A loop glutamate, paired with two arginines of the starting nanobody, marks the site studied on this VWFA domain-containing protein from Endozoicomonas. The site also takes in a strand and a neighbouring helical surface. All structures and binding effects described here are computed rather than measured.

Target sequence: MAFKTPSSGKEADLGVAEILSALDSHDSTPMASGLWHTVHQICQSNAERRLILMITDGAPDIDHHDAVVDLVKRCGCSGIDVVGLGINIQLPEELFPTSLMIEQLYQLKSSLFALTRDWLIQ

Starting nanobody: EVQLLESGGGLVQPGGSLRLSCAASGRTSSIAAMGWFRQAPGKGREFVATIRLNSGRTYYGDSVKGRFTISRDNSKNTAYLQMNSLRAEDTAVYYCAATNIVTKYTDREYLMAYWGQGTQVTVSS

Predicted structure:
């Protein structure tokens, strides 16, 4: 399967923090590949706090689950926090220890605000 | 939107037991965790317990560990708090809370998206 990921992008540049997003769609691109690409980008950052938002509408299939778990864990060990954002799906805690779920767009703003506030306070 | 309805509060003697219930209604499929906070007069809200609805994993405040047990029944969208060995200092208004956010720190009041009206628990001889 060809590597096909929606473009990742810089969500914020706060001088002391960098937040990037990774998008995973149903259309066949494995989550681990998209996450790895975003990790590569954020490793170029000199920010003190680094965060990846993994936005997805589905958990990885069984063949890729362990790769995502390992990558998220390795990010944490390297000072990169990974947060899962599930659209109409509750992401497993073993995959994303920090996550949120939305069903409706109105939940996005308040949920992201609360979560990023928690992240910044740490 | 989500509404939380608490029940089971009341007056009990020291050493006694109570069971609180919190039923969620409305758009409940986004709820990832439910829990309880309590507020004694003149004090701030104190974390009591939370439960992750999917995994069943539980977390407790230090003051209630070993005495309180949180559980859930996902078919009824309901969380329960079994309170045993009650003490006078457990007297408070108990609030059910729910969130669509999972973090490793589950005791954060500001992460809760929905709140119940509160139910009074009074421990008195």
């Amino acid at each position: 399967m060809a590597f096909k990921t929606p473009s990742s992008g810089k969500e914020a540049d706060l001088g002391v923090a960098e937040i990037l997003s990774a998008l995973d769609s149903h259309d066949s691109t494995p989550m681990a590949s998209g996450l790895w690409h975003t990790v590569h980008q954020i490793c170029q950052s000199n920010a003190e706090r680094r965060l990846i938002l993994m936005i997805t509408d589905g958990a990885p299939d069984i063949d890729h689950h362990d790769a995502v778990v390992d990558l998220v864990k390795r990010c944490g060990c390297s000072g990169i926090d990974v947060v899962g954002l599930g659209i109409n799906i509750q992401l497993p805690e073993e995959l994303f220890p920090t996550s949120l779920m939305i069903e409706q767009l109105y939940q996005l703003k308040s949920s992201l605000f609360a979560l990023t506030r928690d992240w910044l306070i740490q | 939107e989500v509404q939380l309805l608490e029940s089971g509060g009341g007056l009990v003697q020291p050493g006694g037991s109570l069971r609180l219930s919190c039923a969620a209604s409305g758009r409940t499929s986004s709820i990832a965790a439910m829990g309880w906070f309590r507020q004694a007069p003149g004090k701030g809200r104190e974390f009591v317990a939370t439960i992750r609805l999917n995994s069943g994993r539980t977390y407790y405040g230090d003051s209630v560990k070993g005495r309180f047990t949180i559980s859930r029944d996902n078919s009824k969208n309901t969380a329960y708090l079994q309170m045993n060995s009650l003490r006078a200092e457990d007297t408070a208004v108990y609030y059910c809370a729910a969130t669509n956010i999972v973090t490793k720190y589950t005791d954060r009041e500001y992460l809760m998206a929905y709140w119940g009206q509160g139910t009074q628990v009074t421990v008195s001889s």

Numbering is sequential along each chain, not by an antibody scheme, and residues belong to the binder unless assigned to the target. The parent is the best design so far.

Asn54Leu+Val102Leu+Tyr105Leu alters CDR2 and CDR3, where Asn54 grazes target Gln90, Val102 lies against target Glu93 and Tyr105 against target Gln122. Predicted affinity improves, and the mutant becomes the parent. Leu54 now packs against target Gln90, Leu102 keeps the packing and a backbone hydrogen bond to target Ser99, and Leu105 makes only light contact. Added nonpolar surface at 54 or 102 may be responsible.

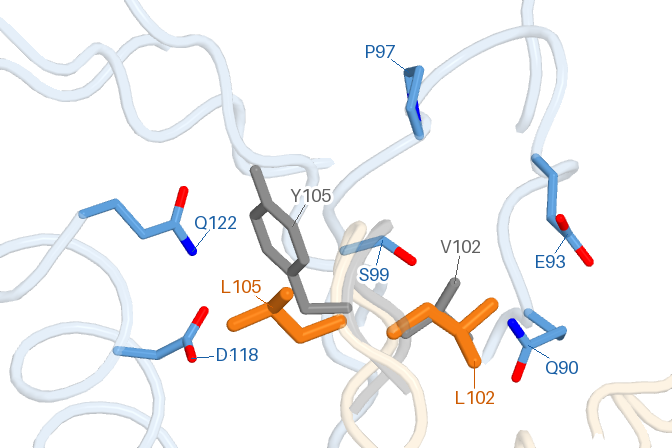
Val102Leu and Tyr105Leu near target Glu93, Ser99 and Gln122, with old side chains gray, new ones orange and target residues blue. The close-ups each come from a single predicted structure, whose polar contacts are dashed; a bond that most other predictions lack is treated as absent in the text.

Ser30Phe+Ile101Gln+Tyr114Asp replaces two hydrogen-bond partners of target Gln107 and a CDR3 isoleucine resting on target Ser111 and Leu115. The mutant is predicted to bind far less tightly than the parent. No reliable pose emerges; crowding at 30 or polarity at the hydrophobic 101 contact could explain this.

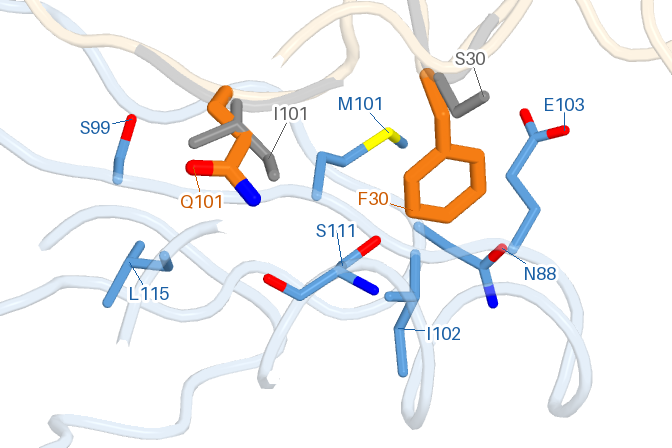
Ser30Phe and Ile101Gln overlaid on the parent pose, near target Glu103, Ser111 and Leu115.

Ile31Thr+Ala32Leu+Thr103Ser+Leu105Tyr changes four lightly engaged residues: the CDR1 pair brushes target Gln90, Thr103 target Thr98, and Leu105 target Gln122. The substitutions strengthen the modelled association and are carried forward. Leu32 lies against target Gln90 and Met101, Tyr105 hydrogen-bonds to target Gln122, and Lys104 gains a backbone bond to target Pro97. Leucine's longer reach plausibly helps, although no substitution is isolated.

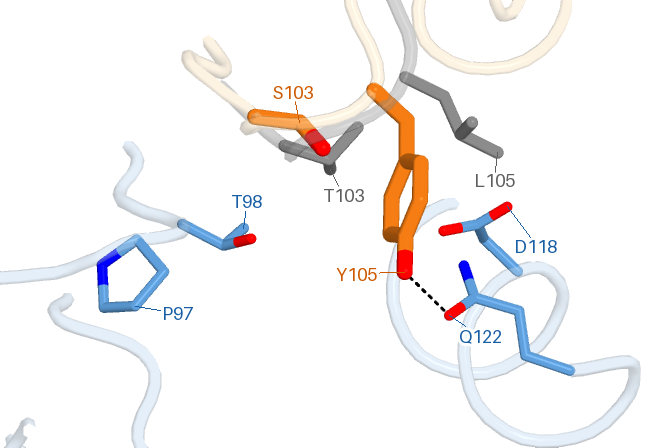
Thr103Ser and Leu105Tyr beside target Pro97, Thr98, Asp118 and Gln122.

Leu32Ile+Leu102Tyr exchanges the leucines that contact target Met101 and Glu93, respectively. Predicted affinity is severely compromised. The complex cannot be modelled with confidence, perhaps because an aromatic ring is too large where the CDR3 backbone pairs with the target strand.

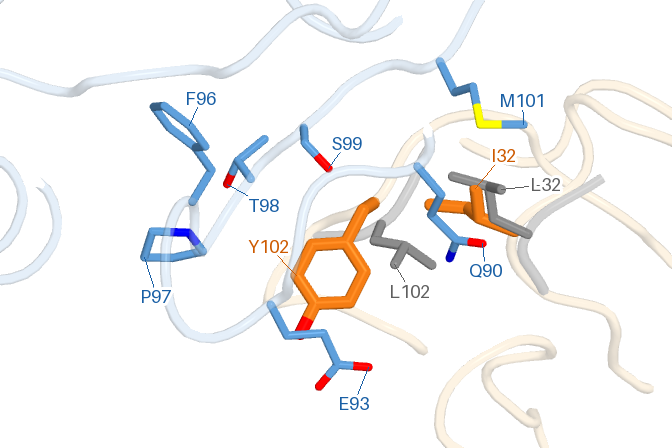
Leu32Ile and Leu102Tyr among target Gln90, Glu93, Ser99 and Met101.

Ser55Pro+Arg57Val+Leu102Phe+Leu111Ser replaces three partners of target Glu93 (a hydrogen bond, a salt bridge and a packing contact) and a leucine lying on target Ala114 and Asp118. Binding is expected to be much weaker than the parent's. No dependable pose results, and the removal of two polar partners of the glutamate is one possible cause.

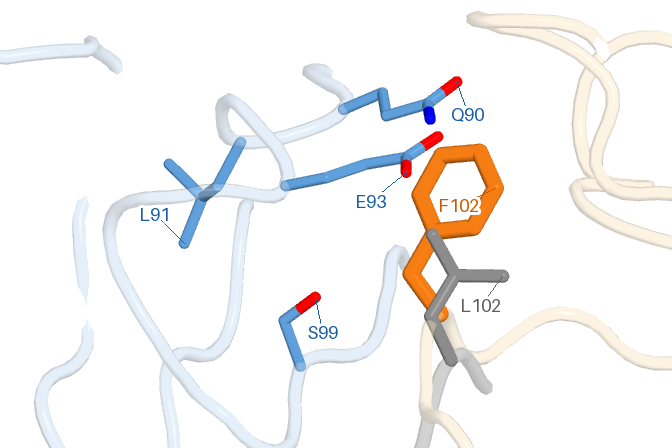
Leu102Phe overlaid on the parent pose, near target Gln90, Leu91, Glu93 and Ser99.

In Leu32Pro+Ser55Tyr+Arg57Tyr+Tyr105Phe, the outgoing leucine covers target Gln90 and Met101, the CDR2 pair bonds to target Glu93, and the tyrosine to target Gln122. The computed association weakens. Pro32 retains only the methionine contact, Tyr55 moves to target Gln90, and Phe105 cannot make the hydrogen bond. Tyr57 and Tyr59 engage target Glu93, but Arg52 loses its salt bridge, probably leaving that charge poorly compensated.

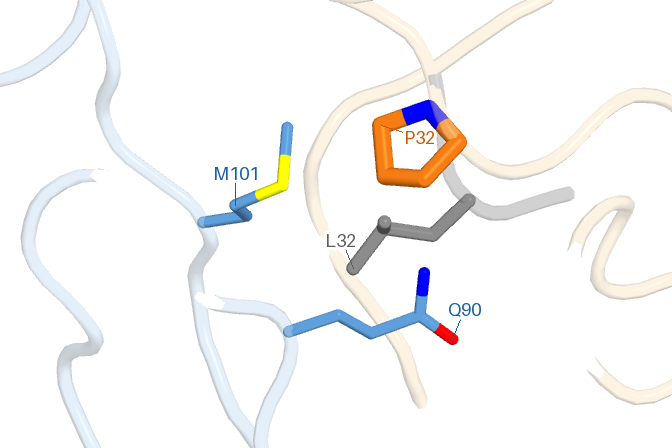
Leu32Pro beside target Gln90 and Met101.

Leu54Phe+Ser55Thr enlarges two CDR2 residues, one resting on target Gln90 and one hydrogen-bonded to target Glu93. Predicted affinity falls. Phe54 keeps its contact, but Thr55 only skims the glutamate and the Lys104 backbone bond disappears. Threonine's extra methyl may misalign the hydroxyl.

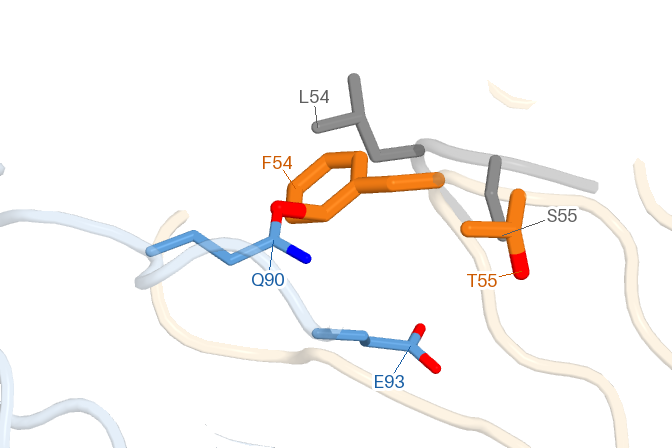
Leu54Phe and Ser55Thr beside target Gln90 and Glu93.

Leu102Asn+Ser103Thr+Ala113Gln affects the leucine against target Glu93, a serine grazing target Pro97 and Thr98, and an alanine without stable contact. The mutant is predicted to bind far less tightly. Asn102 preserves the backbone bond but not the packing, and Ser55, Ile101 and Lys104 each lose a contact. This suggests that a nonpolar side chain at 102 helps seat the surrounding loops.

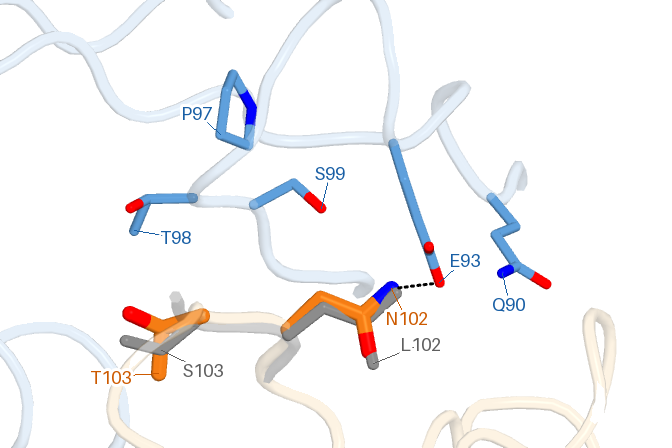
Leu102Asn and Ser103Thr near target Glu93, Pro97, Thr98 and Ser99.

Thr99Ser+Leu102Val trims a CDR3 residue with no stable target contact and the leucine against target Glu93. The modelled association is weaker than the parent's. Val102 makes the same contacts, yet Ser55 and Lys104 lose their hydrogen bonds to the target, so either substitution may act through loop shape.

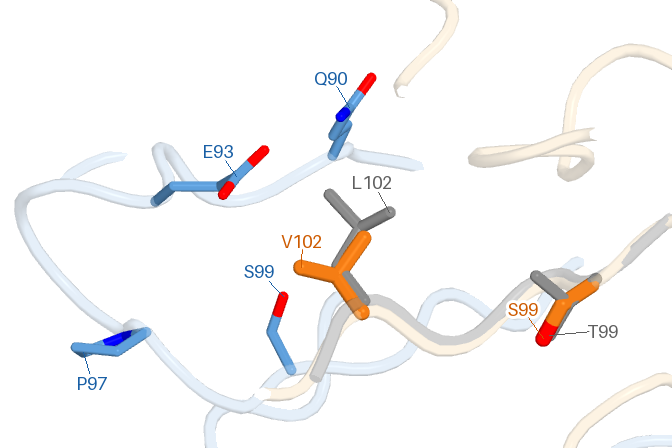
Thr99Ser and Leu102Val with target Gln90, Glu93, Pro97 and Ser99.

Ser30Arg+Arg108Lys replaces a serine fitted against target Met101, Glu103 and Gln107 and an arginine paired with target Asp118. Predicted affinity is reduced. Arg30 gains a salt bridge to target Glu103 but gives up the other two contacts, while Lys108 disengages. The new charge pair apparently does not repay these losses.

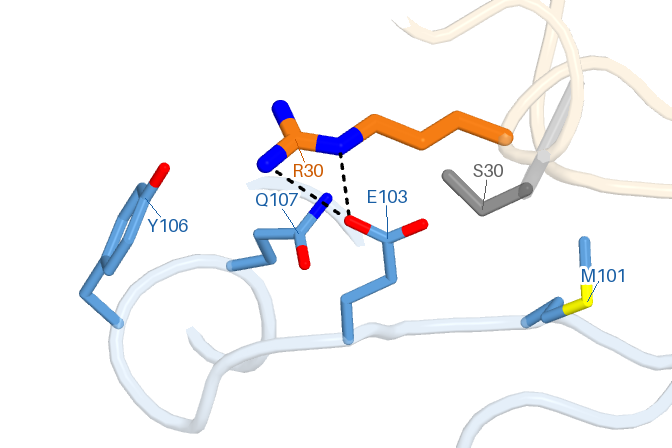
Ser30Arg near target Met101, Glu103 and Gln107.

Ser30Gly+Ser55Leu removes the hydroxyls that bond to target Gln107 and Glu93. Binding is computed to be far weaker than the parent's. The mutant has no trustworthy pose, consistent with a need for a small hydrogen-bonding side chain at one or both positions.

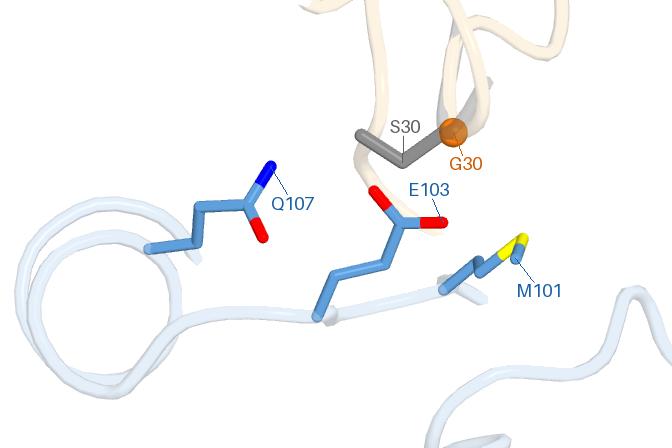
Ser30Gly overlaid on the parent pose, near target Met101, Glu103 and Gln107.

Leu32Ala+Tyr105Asn shrinks the leucine on target Gln90 and Met101 and the tyrosine bonded to target Gln122. The predicted association is essentially unaltered, and the parent is retained. Ala32 loses its packing, whereas Asn105 lies against target Asp118 and hydrogen-bonds to it. A loss and a gain may cancel.

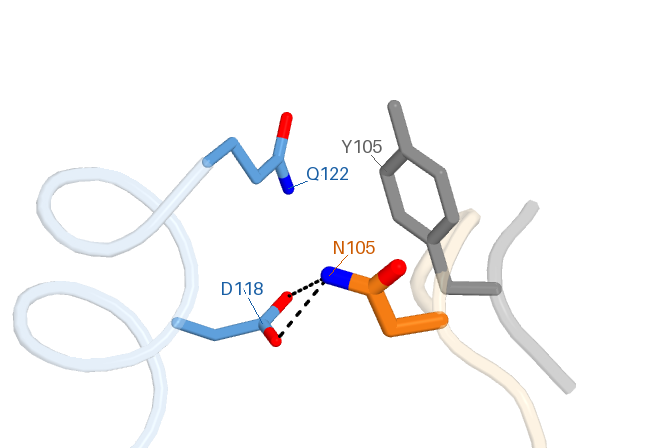
Tyr105Asn beside target Asp118 and Gln122.

Ser29Thr+Ser55Gly+Asn100Gly+Leu102Phe changes a serine bonded to target Glu103, two partners of target Glu93, and an asparagine bonded to target Ser111 and the target Met101 backbone. Predicted affinity drops sharply. No pose is well supported; loss of the asparagine's amide and another aromatic ring at 102 are both plausible causes.

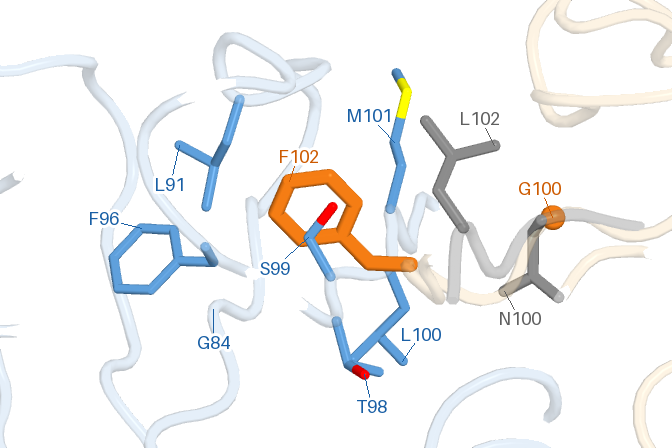
Asn100Gly and Leu102Phe overlaid on the parent pose, near target Ser99, Leu100 and Met101.

Leu32Phe+Ile101Tyr puts rings in place of the leucine on target Gln90 and Met101 and the isoleucine among target Leu100, Ser111 and Leu115. The mutant is expected to bind far less tightly. Its placement is uncertain, possibly because these aliphatic contacts leave too little room for aromatics.

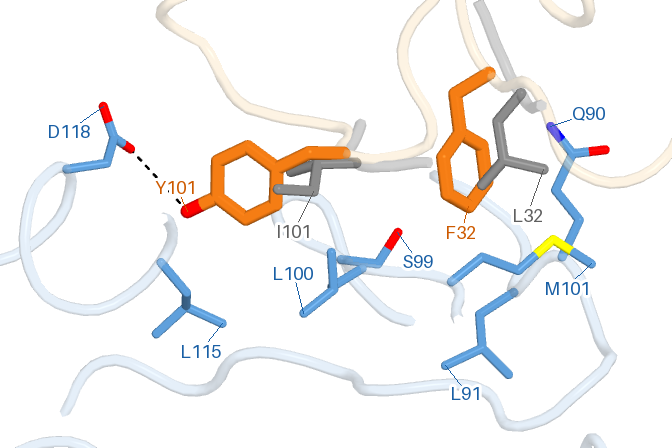
Leu32Phe and Ile101Tyr among target Gln90, Leu100, Met101 and Leu115.

Ser30Arg+Asn100Tyr+Tyr114Asp replaces two small partners of target Met101 and a tyrosine brushing target Tyr106 and Gln107. The substitutions greatly weaken the modelled association. Arg30 takes over the asparagine's side-chain bonds and Tyr100 keeps the backbone pairing, but Ile101 leaves target Ser111 and Leu115. The added bulk may displace this hydrophobic anchor.

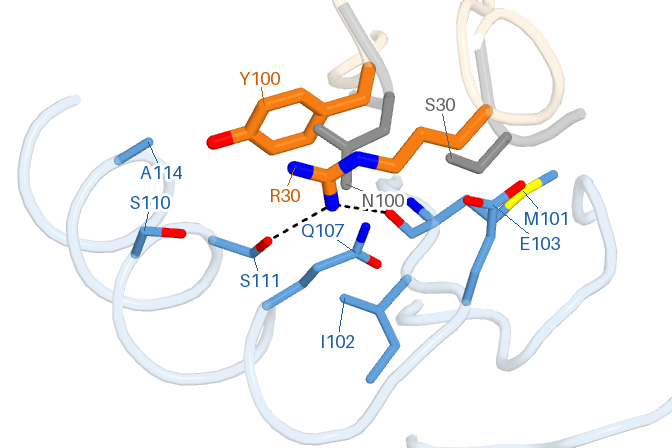
Ser30Arg and Asn100Tyr near target Met101, Glu103, Gln107 and Ser111.

Ser30Asn+Arg52Asn+Arg108Thr alters the serine bonded to target Gln107 and the arginines paired with target Glu93 and Asp118. Predicted affinity is much lower. There is no reliable pose to inspect, but removing two positive charges opposite acidic residues probably contributes.

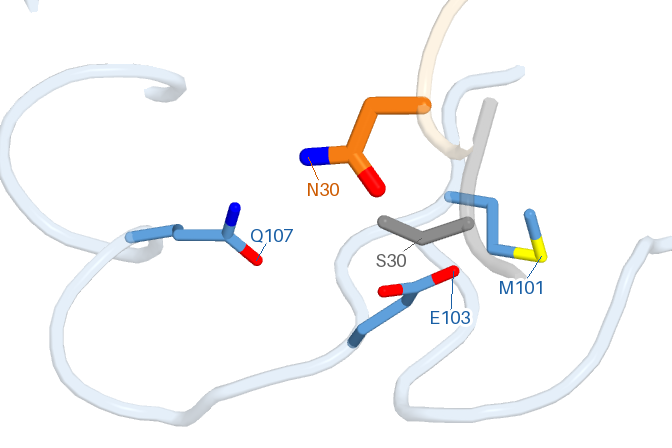
Ser30Asn near target Met101, Glu103 and Gln107.

Arg57Tyr+Tyr105Asn replaces one arginine paired with target Glu93 and the tyrosine bonded to target Gln122. The mutant is predicted to bind more tightly and becomes the parent. Tyr57 only brushes the glutamate, which keeps Arg52 and Ser55 as partners, and Lys104 trades its backbone bond for packing against target Pro97. Asn105 again bonds to target Asp118. An amide donor suits that carboxylate and may explain the gain, although it is never tested alone.

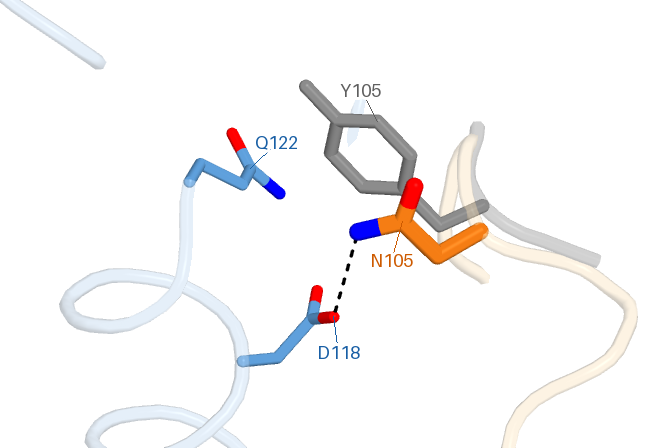
Tyr105Asn with target Asp118 and Gln122.

Asn100Arg+Tyr110Lys replaces the asparagine bonded to target Met101 and Ser111 and a tyrosine spanning target Arg117, Asp118 and Ile121. The computed association is far weaker than the parent's. No credible pose is found. Arginine may be too long beside the strand, and lysine is unlikely to reproduce the ring's broad contact with the helix.

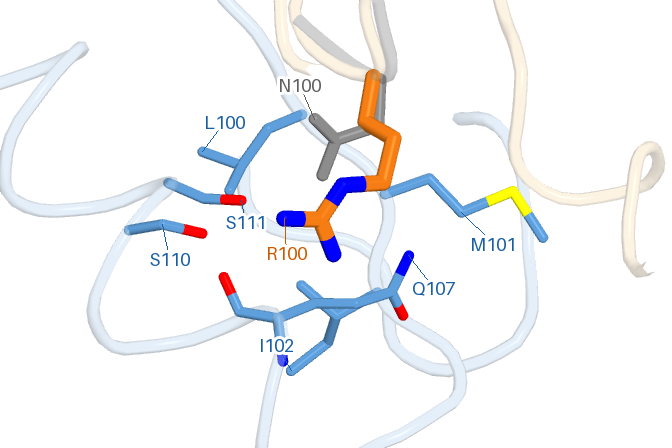
Asn100Arg overlaid on the parent pose, near target Met101, Gln107 and Ser111.

The best design carries Ile31Thr+Ala32Leu+Asn54Leu+Arg57Tyr+Val102Leu+Thr103Ser+Tyr105Asn. It is predicted to bind far better than the starting nanobody, with moderate confidence in the modelled interface.

Final sequence: EVQLLESGGGLVQPGGSLRLSCAASGRTSSTLAMGWFRQAPGKGREFVATIRLLSGYTYYGDSVKGRFTISRDNSKNTAYLQMNSLRAEDTAVYYCAATNILSKNTDREYLMAYWGQGTQVTVSS

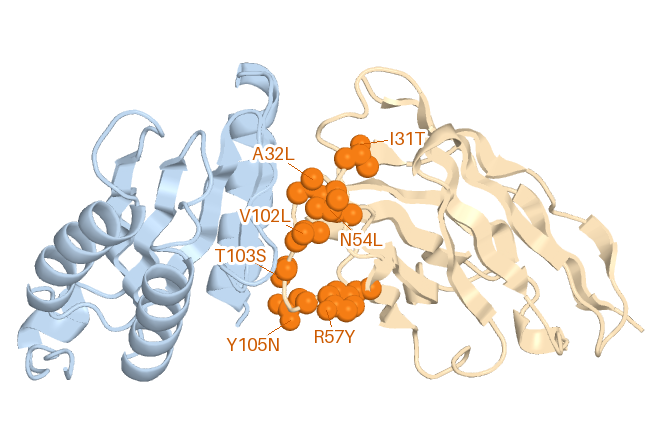
The final complex, with the target pale blue, the binder pale orange and side chains that differ from the start as orange spheres.

The predictions favor a CDR3 that pairs its backbone with target Ser99 and Met101, using a compact amide at 100, isoleucine at 101 and leucine at 102. Along the helix, they favor Tyr110 and Leu111 for packing and Asn105 as a donor to target Asp118. Target Glu93 appears best served by a positive charge at 52 and serine at 55, while the charge at 57 can be spared. Leucines at 32 and 54 cover target Gln90, and a small hydroxyl at 30 fits beside target Glu103 and Gln107. Aromatics at 101 or 102 and replacements of Ser30, Ser55, Asn100 or Arg108 all accompany weaker predicted binding and are best avoided, though each is seen only alongside other substitutions.